Mutating an antibody Fv against a Tylenchina dehydrogenase domain

The target, a D-isomer specific 2-hydroxyacid dehydrogenase NAD-binding domain-containing protein from Tylenchina: MTGNGIANSTIGILGLGRIGGTVAKLLEPFAPENIIYHNRKPKNECKYEYVSFEDLLSKSDYLIVCVDVSTINGILFDYNAFKKMKKSATFINISRGSIVNHDDLYKALSEGVIGAAGLDVTNPEPFPTDHPLFTLKNCIILPHIGSATVSTRKAMIKLSESNLINGLTGKPIIGPVL

The starting Fv: VH: QVQLVQSGAEVKKPGSSVKVSCKASGGTISKSFVSWVRQAPGQGLEWMGWILPINGQANYAQKFQGRVIITADESSNTAYMELNSLKSEDTAVYYCAKTMLFYRGGIPRPSINILDIWGQGTMVTVSS VL: DIVLTQTPLSLPVSLGDQASISCRSSQSLLSSSGTNSLHWYLQKPGQSPKLLIYKASNRASGVPDRFSGSGSGTDFTLKISRVEAEDLGVYFCSQGYTMSSITFGAGTKLELK

Predicted structure:
Amino acid sequence: MTGNGIANSTIGILGLGRIGGTVAKLLEPFAPENIIYHNRKPKNECKYEYVSFEDLLSKSDYLIVCVDVSTINGILFDYNAFKKMKKSATFINISRGSIVNHDDLYKALSEGVIGAAGLDVTNPEPFPTDHPLFTLKNCIILPHIGSATVSTRKAMIKLSESNLINGLTGKPIIGPVL
Amino acid sequence: QVQLVQSGAEVKKPGSSVKVSCKASGGTISKSFVSWVRQAPGQGLEWMGWILPINGQANYAQKFQGRVIITADESSNTAYMELNSLKSEDTAVYYCAKTMLFYRGGIPRPSINILDIWGQGTMVTVSS
Amino acid sequence: DIVLTQTPLSLPVSLGDQASISCRSSQSLLSSSGTNSLHWYLQKPGQSPKLLIYKASNRASGVPDRFSGSGSGTDFTLKISRVEAEDLGVYFCSQGYTMSSITFGAGTKLELK
């Protein structure tokens, strides 16, 4: 992962556990301005800034979802959640697909409510191969790779390679194709 | 109607690489998957990988991971497949094919493997 | 990978015969939305494959109604009600249940006796 876009950006991590901590460490060398996180409880003696879920949504330039869904029931990310995010934000889910309403994500991306998305999700059922998310320029859906560290690196690299992360260069993410 | 036209036949030595092009006309392929499928002489069909031209994401069959690179240039409406470290076993006809795109309520719905339009095929012969 | 087993591998016929080709999958191809990710292609001699049937039973555009597909889950059948000379060639079934992999059956050669 190379690029000035992560430099001076706010990285938001939902679920700063084993996976979320690894993601935070992966991103530190790229010199983000801030790494903020939300858990059910703040971690003791953590160098990253604890914020509310609402502030995580509103402040993140890159929101990376790493929650352990074994303790979560239902949708965390619906259209209302996406509306609270920055228009230029990149949404990355490396947790499970069950916490995201993918029809709402399609709507948010196609309407420019958020800038881009990267999905590397596991699900008891495979992600539908006919989902309209595949037709969006600003969305990348990765096949499950097996390792959260590898999946995180692949998602970030793929988004950078496709120019979906214009924020990495300090430019706004281009919404739906004009 | 979309047509796919592939680059011409090639004769290669073992250890070299080949890059086959697949140019679309009569419509865009940007929202469809484009797959590469090969067929050795007298053999069946073997999927190599696909690309989604709109965002450049590719996925490869495990057998070819590390030897194949599939790319697309959306502006020229062209997909490419490069196969490295060629062996005599790679002698085959290489096809590109695009998937069918459905619409429901004005929303495009892709398919990953309903290959409705195929290129004419490119013979690649690997011999010393 | 999901394995597709076609039977028979060779099917000799006379013109006008009914033909039936089987494709069996090592696991179910039925999605949670109720569609089967199983498709049929014909490859005539010297030609590229051509889509015949998609999602188990839907004829592709321009495919005559003498072709029909049926089945669900793991067992699928392609039938030709009256074989014509233009139907000769190799028939392949194919699956794409996940975005990770596409596989093909070994093929069934439909040929004259």

The site ran mainly from P124 to I145 of the target, through loops, a short helix carrying P132, F134 and T135, and a strand from C139 to I141. Heavy CDR-H1 and H3 lay against the helix, H2 reached the strand, and light CDR-L3 spanned P126 to P143. Numbering is sequential along each chain, and residues not marked heavy or light are the target's. None of these antibodies was made or assayed, so every structure and outcome is a computed prediction.

Round 1 made two heavy mutations, L to F at position 52 and P to R at position 110. The leucine had rested on F134, and the proline on D130, H131, F134 and T135. Carrying both, the modelled complex appeared far less stable than the starting one. No reliable pose emerged; the larger side chains may have crowded the helix.

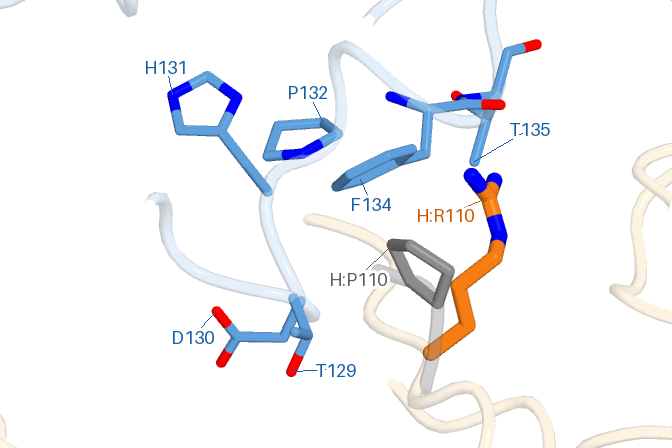
Heavy P to R at position 110, overlaid on the earlier pose near D130, H131, F134 and T135, with the old side chain gray, the new one orange and the target blue. Dashes in these pictures mark polar contacts in a single prediction; only those that persist from model to model count as bonds in the text.

Round 2 changed heavy P to A at position 110 and heavy I to F at position 112, where isoleucine had touched T129. The calculation suggested poorer binding. The phenylalanine met T129 and F134 and formed a main-chain hydrogen bond with T129, but the alanine kept only F134. Other H3 contacts appeared while light T98 lost P126. Removing the rigid proline may have let the loop settle differently.

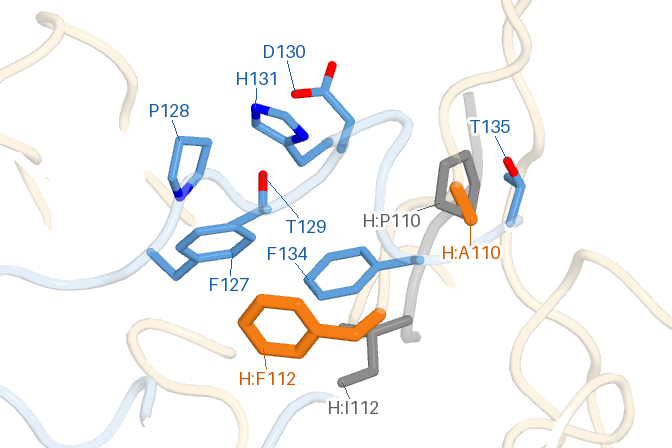
Heavy P to A at position 110 and I to F at position 112, with T129, D130, H131 and F134.

Round 3 tried light T to Q at position 98 and light S to D at position 100. The threonine had lain on P126, and the serine only grazed P143. Next to the starting Fv, the variant was predicted to bind better, and it became the working design. Glutamine kept P126 and reached I145, while aspartate settled against P143. Longer polar side chains probably filled this edge more fully, though their contributions could not be separated.

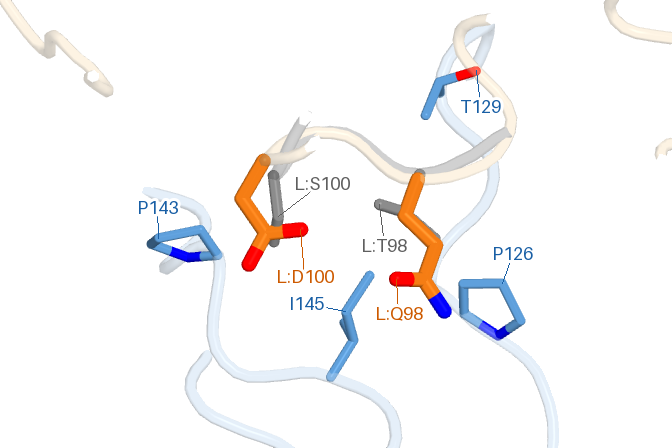
Light T to Q at position 98 and S to D at position 100, with the old binder overlaid on the new pose near P126, P143 and I145.

Round 4 combined heavy P to I at position 53, I to Y at position 54 and R to K at position 109. The proline had no consistent contact, the isoleucine lay along T135, L136 and K137, and the arginine touched P132. Together they pushed predicted binding sharply downward, leaving no trustworthy pose. Replacing a proline and its neighbour could have reshaped H2.

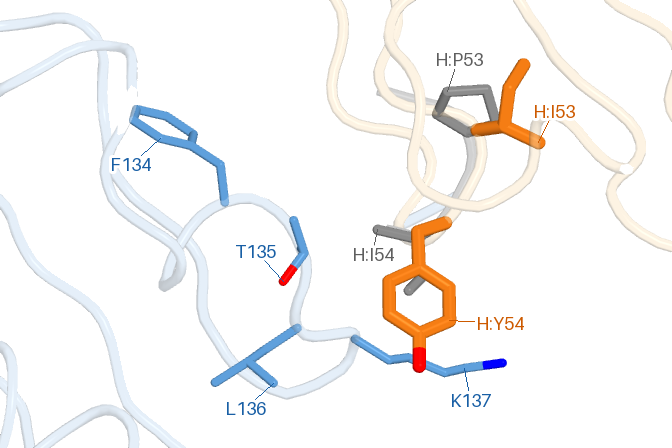
Heavy P to I at position 53 and I to Y at position 54, overlaid on the earlier pose beside T135, L136 and K137.

Round 5 returned to the heavy residues over F134 and its helix, with L to I at position 52 and P to T at position 110. The computed complex looked much less stable than the working design's and could not be placed with confidence. Threonine lacks the ring that restrains proline's backbone, a plausible cause, although the leucine changed too.

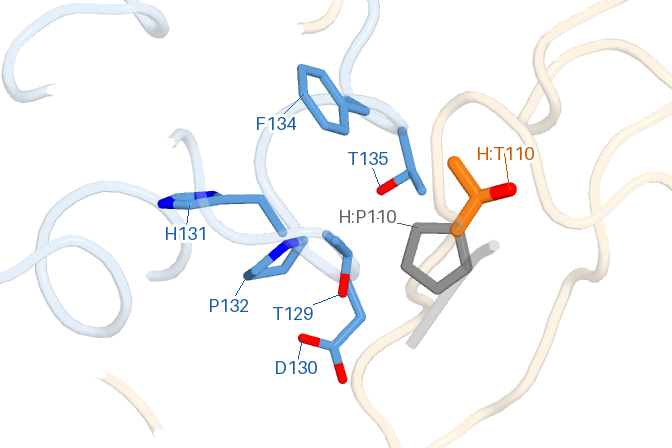
Heavy P to T at position 110, with D130, H131, F134 and T135.

Round 6 paired heavy G to S at position 56, which had no regular contact, with light D to Y at position 100, which sat on P143. The prediction pointed to much poorer binding. Yet tyrosine touched L142 and P143 and hydrogen-bonded to the I141 backbone, while serine stayed clear of the target. These contacts did not explain the drop; the H2 turn may have needed glycine's flexibility.

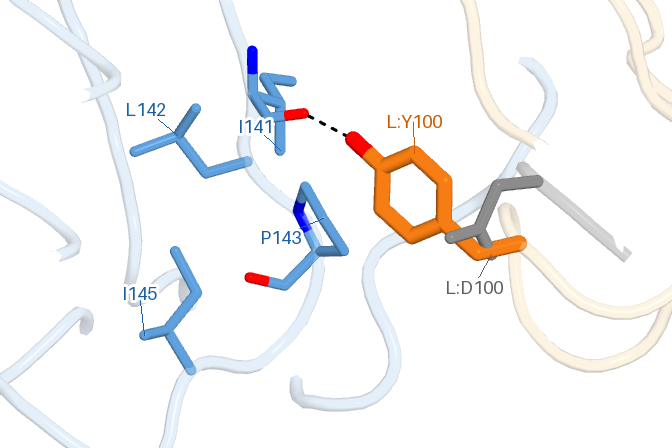
Light D to Y at position 100, with I141, L142 and P143.

Round 7 introduced heavy N to Y at position 55 and light Y to N at position 97. The asparagine had hydrogen-bonded to the C139 backbone, and the tyrosine had covered P126. Against the working design, this variant was expected to bind far worse, and its placement was uncertain. Losing either a compact amide or an aromatic ring against proline could have been costly.

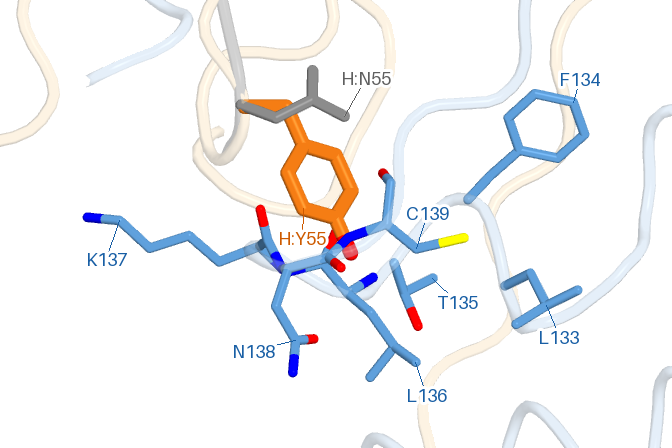
Heavy N to Y at position 55, overlaid on the earlier pose near K137, N138 and C139.

Round 8 changed heavy K to T at position 31, G to D at position 56 and I to L at position 112. The lysine had touched T135, the isoleucine T129, and the glycine nothing consistently. The set moved predicted binding downward. Threonine and leucine kept the same partners and aspartate found none, while heavy P110 lost H131 and light S32 gained P124. That offered little explanation, though the glycine had again been replaced.

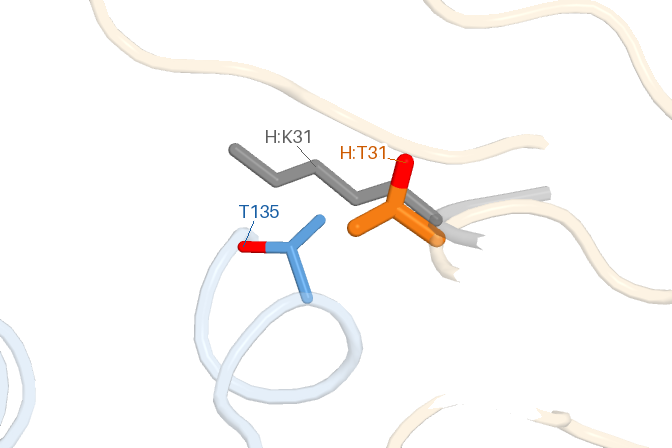
Heavy K to T at position 31, beside T135.

Round 9 made heavy Q to W at position 57 and R to W at position 109. The glutamine had hydrogen-bonded to the I141 backbone, and the arginine had leaned on P132. With both tryptophans, the modelled complex appeared less stable. They lay on F134 and P132 respectively, but the Fv shifted, losing the bonds to I141 and C139 and the contact of heavy F33 with F134. The added bulk apparently did not repay the lost hold on the strand.

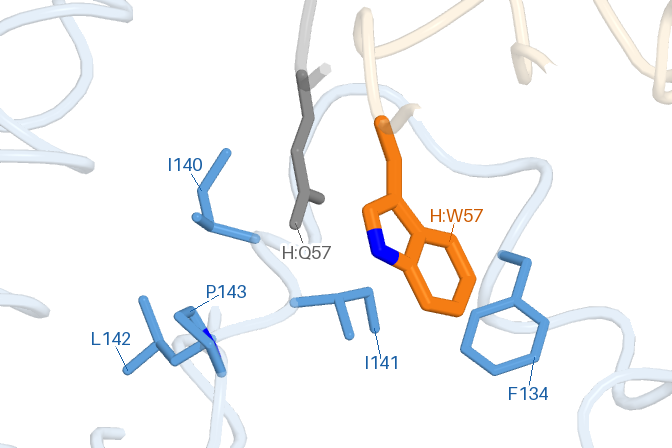
Heavy Q to W at position 57, with F134, I140 and I141.

Round 10 tried heavy I to P at position 54, over T135 to K137, and light G to V at position 96, which just brushed T129. The calculation indicated far poorer binding and gave no dependable pose. Adding proline and removing glycine both restrict a backbone, so either loop may have been distorted.

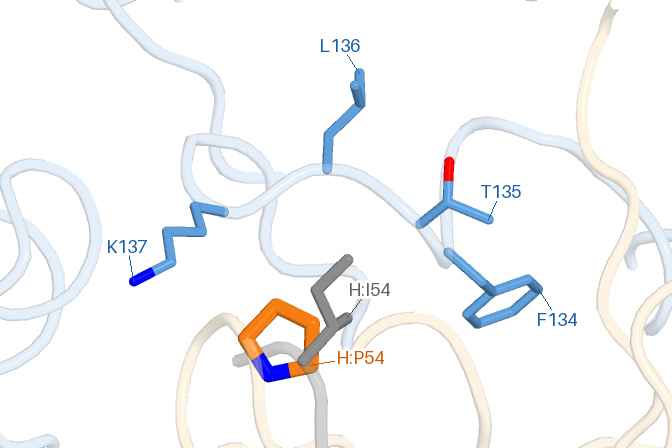
Heavy I to P at position 54, with T135, L136 and K137.

Round 11 combined heavy I to T at position 112, light M to W at position 99 and light S to T at position 101. The isoleucine had touched T129, the methionine had lain among F134, I141, L142 and P143, and the serine had no steady partner. This variant was predicted to bind better than the working design and replaced it.

Tryptophan kept the methionine's partners and added T129. Heavy T112 touched T129 and F134, making the main-chain bond also seen with phenylalanine, while light T101 stayed off the target. Light D100 gained a hydrogen bond to the H144 backbone. Heavy P110 traded F134 for P132, and heavy L52 and R109 loosened their contacts. The broad indole probably suited this hydrophobic patch, perhaps helped by a smaller neighbour, but no mutation was tested alone.

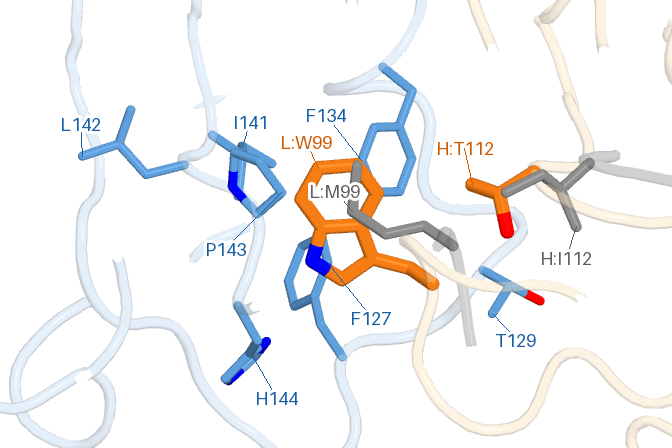
Light M to W at position 99 and heavy I to T at position 112, with T129, F134, I141, L142 and P143.

Round 12 changed heavy N to D at position 55, the partner of the C139 backbone, and light S to Q at position 32, by then only skimming P124. The pair drove predicted binding steeply down, with no credible pose. Aspartate has asparagine's shape but cannot normally donate a hydrogen bond, which may have mattered opposite a backbone carbonyl.

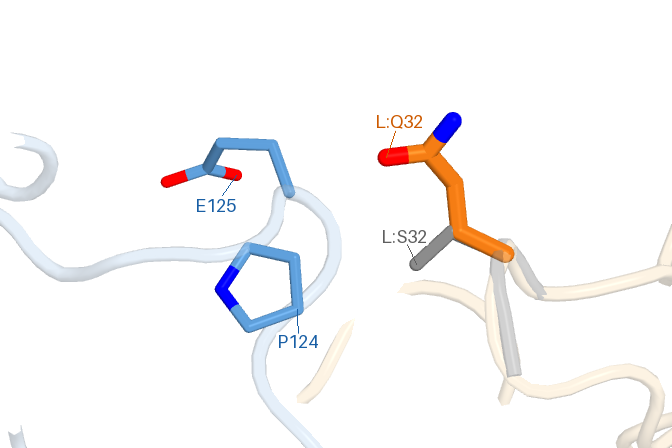
Light S to Q at position 32, overlaid on the earlier pose near P124 and E125.

Round 13 took heavy L to I at position 52 and light S to H at position 32, where the old residues made only glancing contact with F134 and P124 respectively. The computed complex appeared more stable, and this became the working design. Isoleucine remained marginal, whereas histidine lay against P124 and E125, making its ring the likelier contributor. Heavy N55 gained K137 and heavy I54 lost L136. Tolerance of isoleucine here also cast suspicion on the proline mutation in round 5, although the background differed.

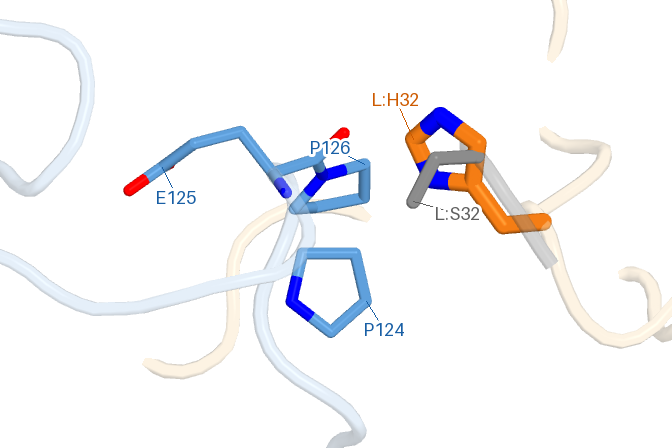
Light S to H at position 32, with P124, E125 and P126.

Round 14 made heavy N to V at position 55, light H to R at position 32 and light D to Q at position 100. The old residues had engaged, in order, K137 and C139, P124 and E125, and P143 and H144. The model suggested much poorer binding and found no convincing pose. Two hydrogen bonds to target backbone and a ring contact had been put at risk together, so blame could not be assigned.

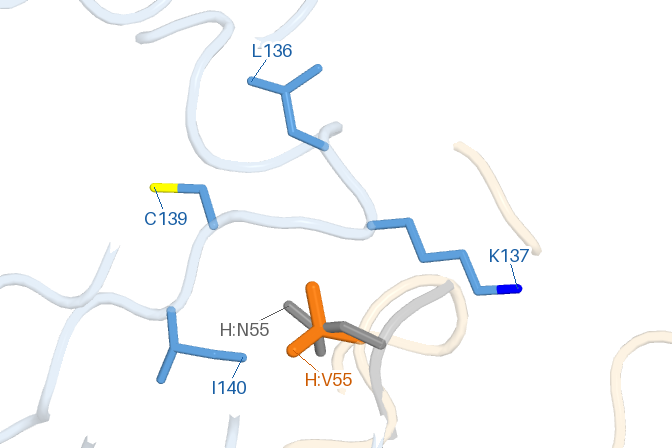
Heavy N to V at position 55, with K137, C139 and I140.

Round 15 combined heavy N to V at position 55, P to T at position 110 and S to N at position 111. The asparagine had held K137 and C139, the proline had covered D130 to P132 and T135, and the serine had grazed T129. Beside the working design, the variant was predicted to bind far worse, with its pose unresolved. Losing the amide, the proline ring or both seemed the likeliest cause.

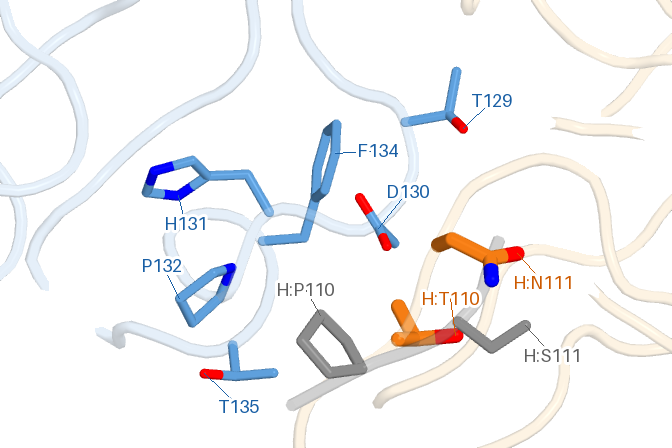
Heavy P to T at position 110 and S to N at position 111, with T129, D130, H131 and T135.

Round 16 tried heavy F to Y at position 33, L to I at position 101 and T to Y at position 112. The phenylalanine had met F134, the leucine had brushed T135, and the threonine had engaged T129 and F134. These sent predicted binding far downward and left the placement in doubt. Two tyrosines may have overfilled the space around F134, now shared with light W99.

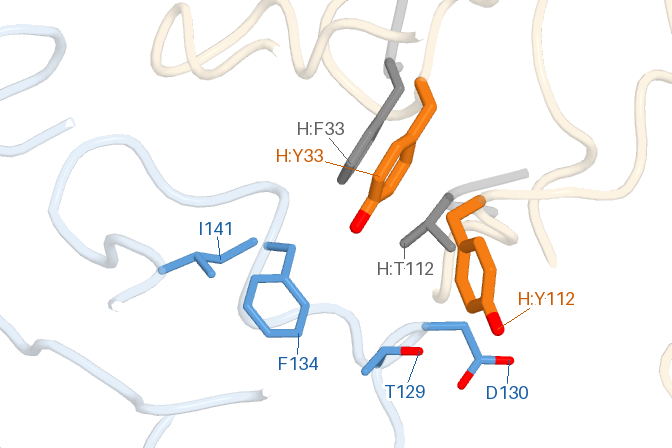
Heavy F to Y at position 33 and T to Y at position 112, with T129, F134 and I141.

Round 17 brought heavy I to S at position 54, heavy N to L at position 55 and light G to A at position 96. The isoleucine had rested on T135 and K137, the asparagine had held K137 and C139, and the glycine had skimmed T129. The modelled complex appeared far less stable, without a reliable pose. H2 had given up both a hydrophobic side chain and an amide, which probably undermined its grip.

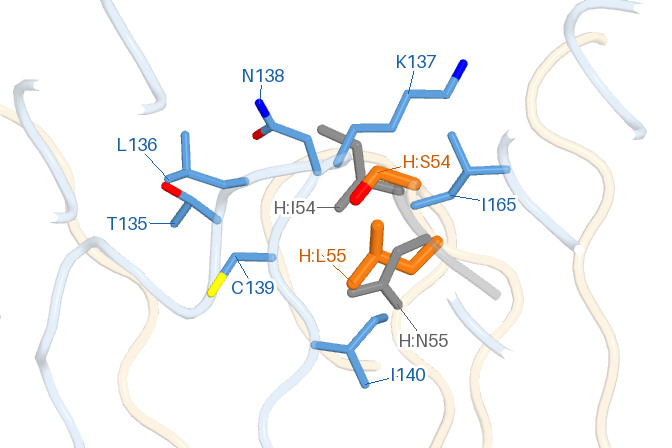
Heavy I to S at position 54 and N to L at position 55, overlaid on the earlier pose near T135, K137 and C139.

The best design overall came from round 13 and retained the mutations of rounds 3 and 11. It had a confidently modelled interface and was predicted to bind far better than the starting Fv.

Its sequence: VH: QVQLVQSGAEVKKPGSSVKVSCKASGGTISKSFVSWVRQAPGQGLEWMGWIIPINGQANYAQKFQGRVIITADESSNTAYMELNSLKSEDTAVYYCAKTMLFYRGGIPRPSTNILDIWGQGTMVTVSS VL: DIVLTQTPLSLPVSLGDQASISCRSSQSLLSHSGTNSLHWYLQKPGQSPKLLIYKASNRASGVPDRFSGSGSGTDFTLKISRVEAEDLGVYFCSQGYQWDTITFGAGTKLELK

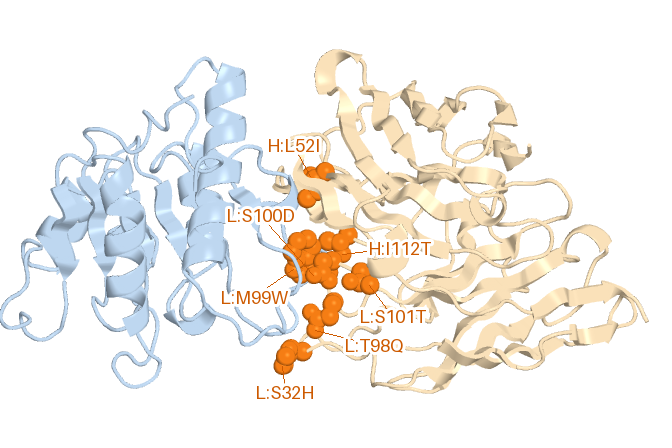
The whole final complex, with the target pale blue, the Fv pale orange and side chains that differ from the start as orange spheres.

For this target, the predictions favored a large aromatic at light 99 over the F134 to P143 patch, with heavy F33 against F134 and a small threonine at heavy 112 beside T129. They favored rings along P124 to P126, supplied by light H32 and Y97, and proline at heavy 110 and aliphatic heavy I54 against the helix. Around this packing, they favored polar residues that hydrogen-bond to target backbone: heavy N55 to C139, heavy Q57 to I141 and light D100 to H144.

They argued against replacing heavy I54, N55, G56 or P110, or light G96, since every variant that did so fared worse, and against extra aromatic bulk in H2. Because mutations always came in groups, these preferences remained inferences, best supported at heavy 55 and 110, where several different replacements all accompanied weaker predicted binding.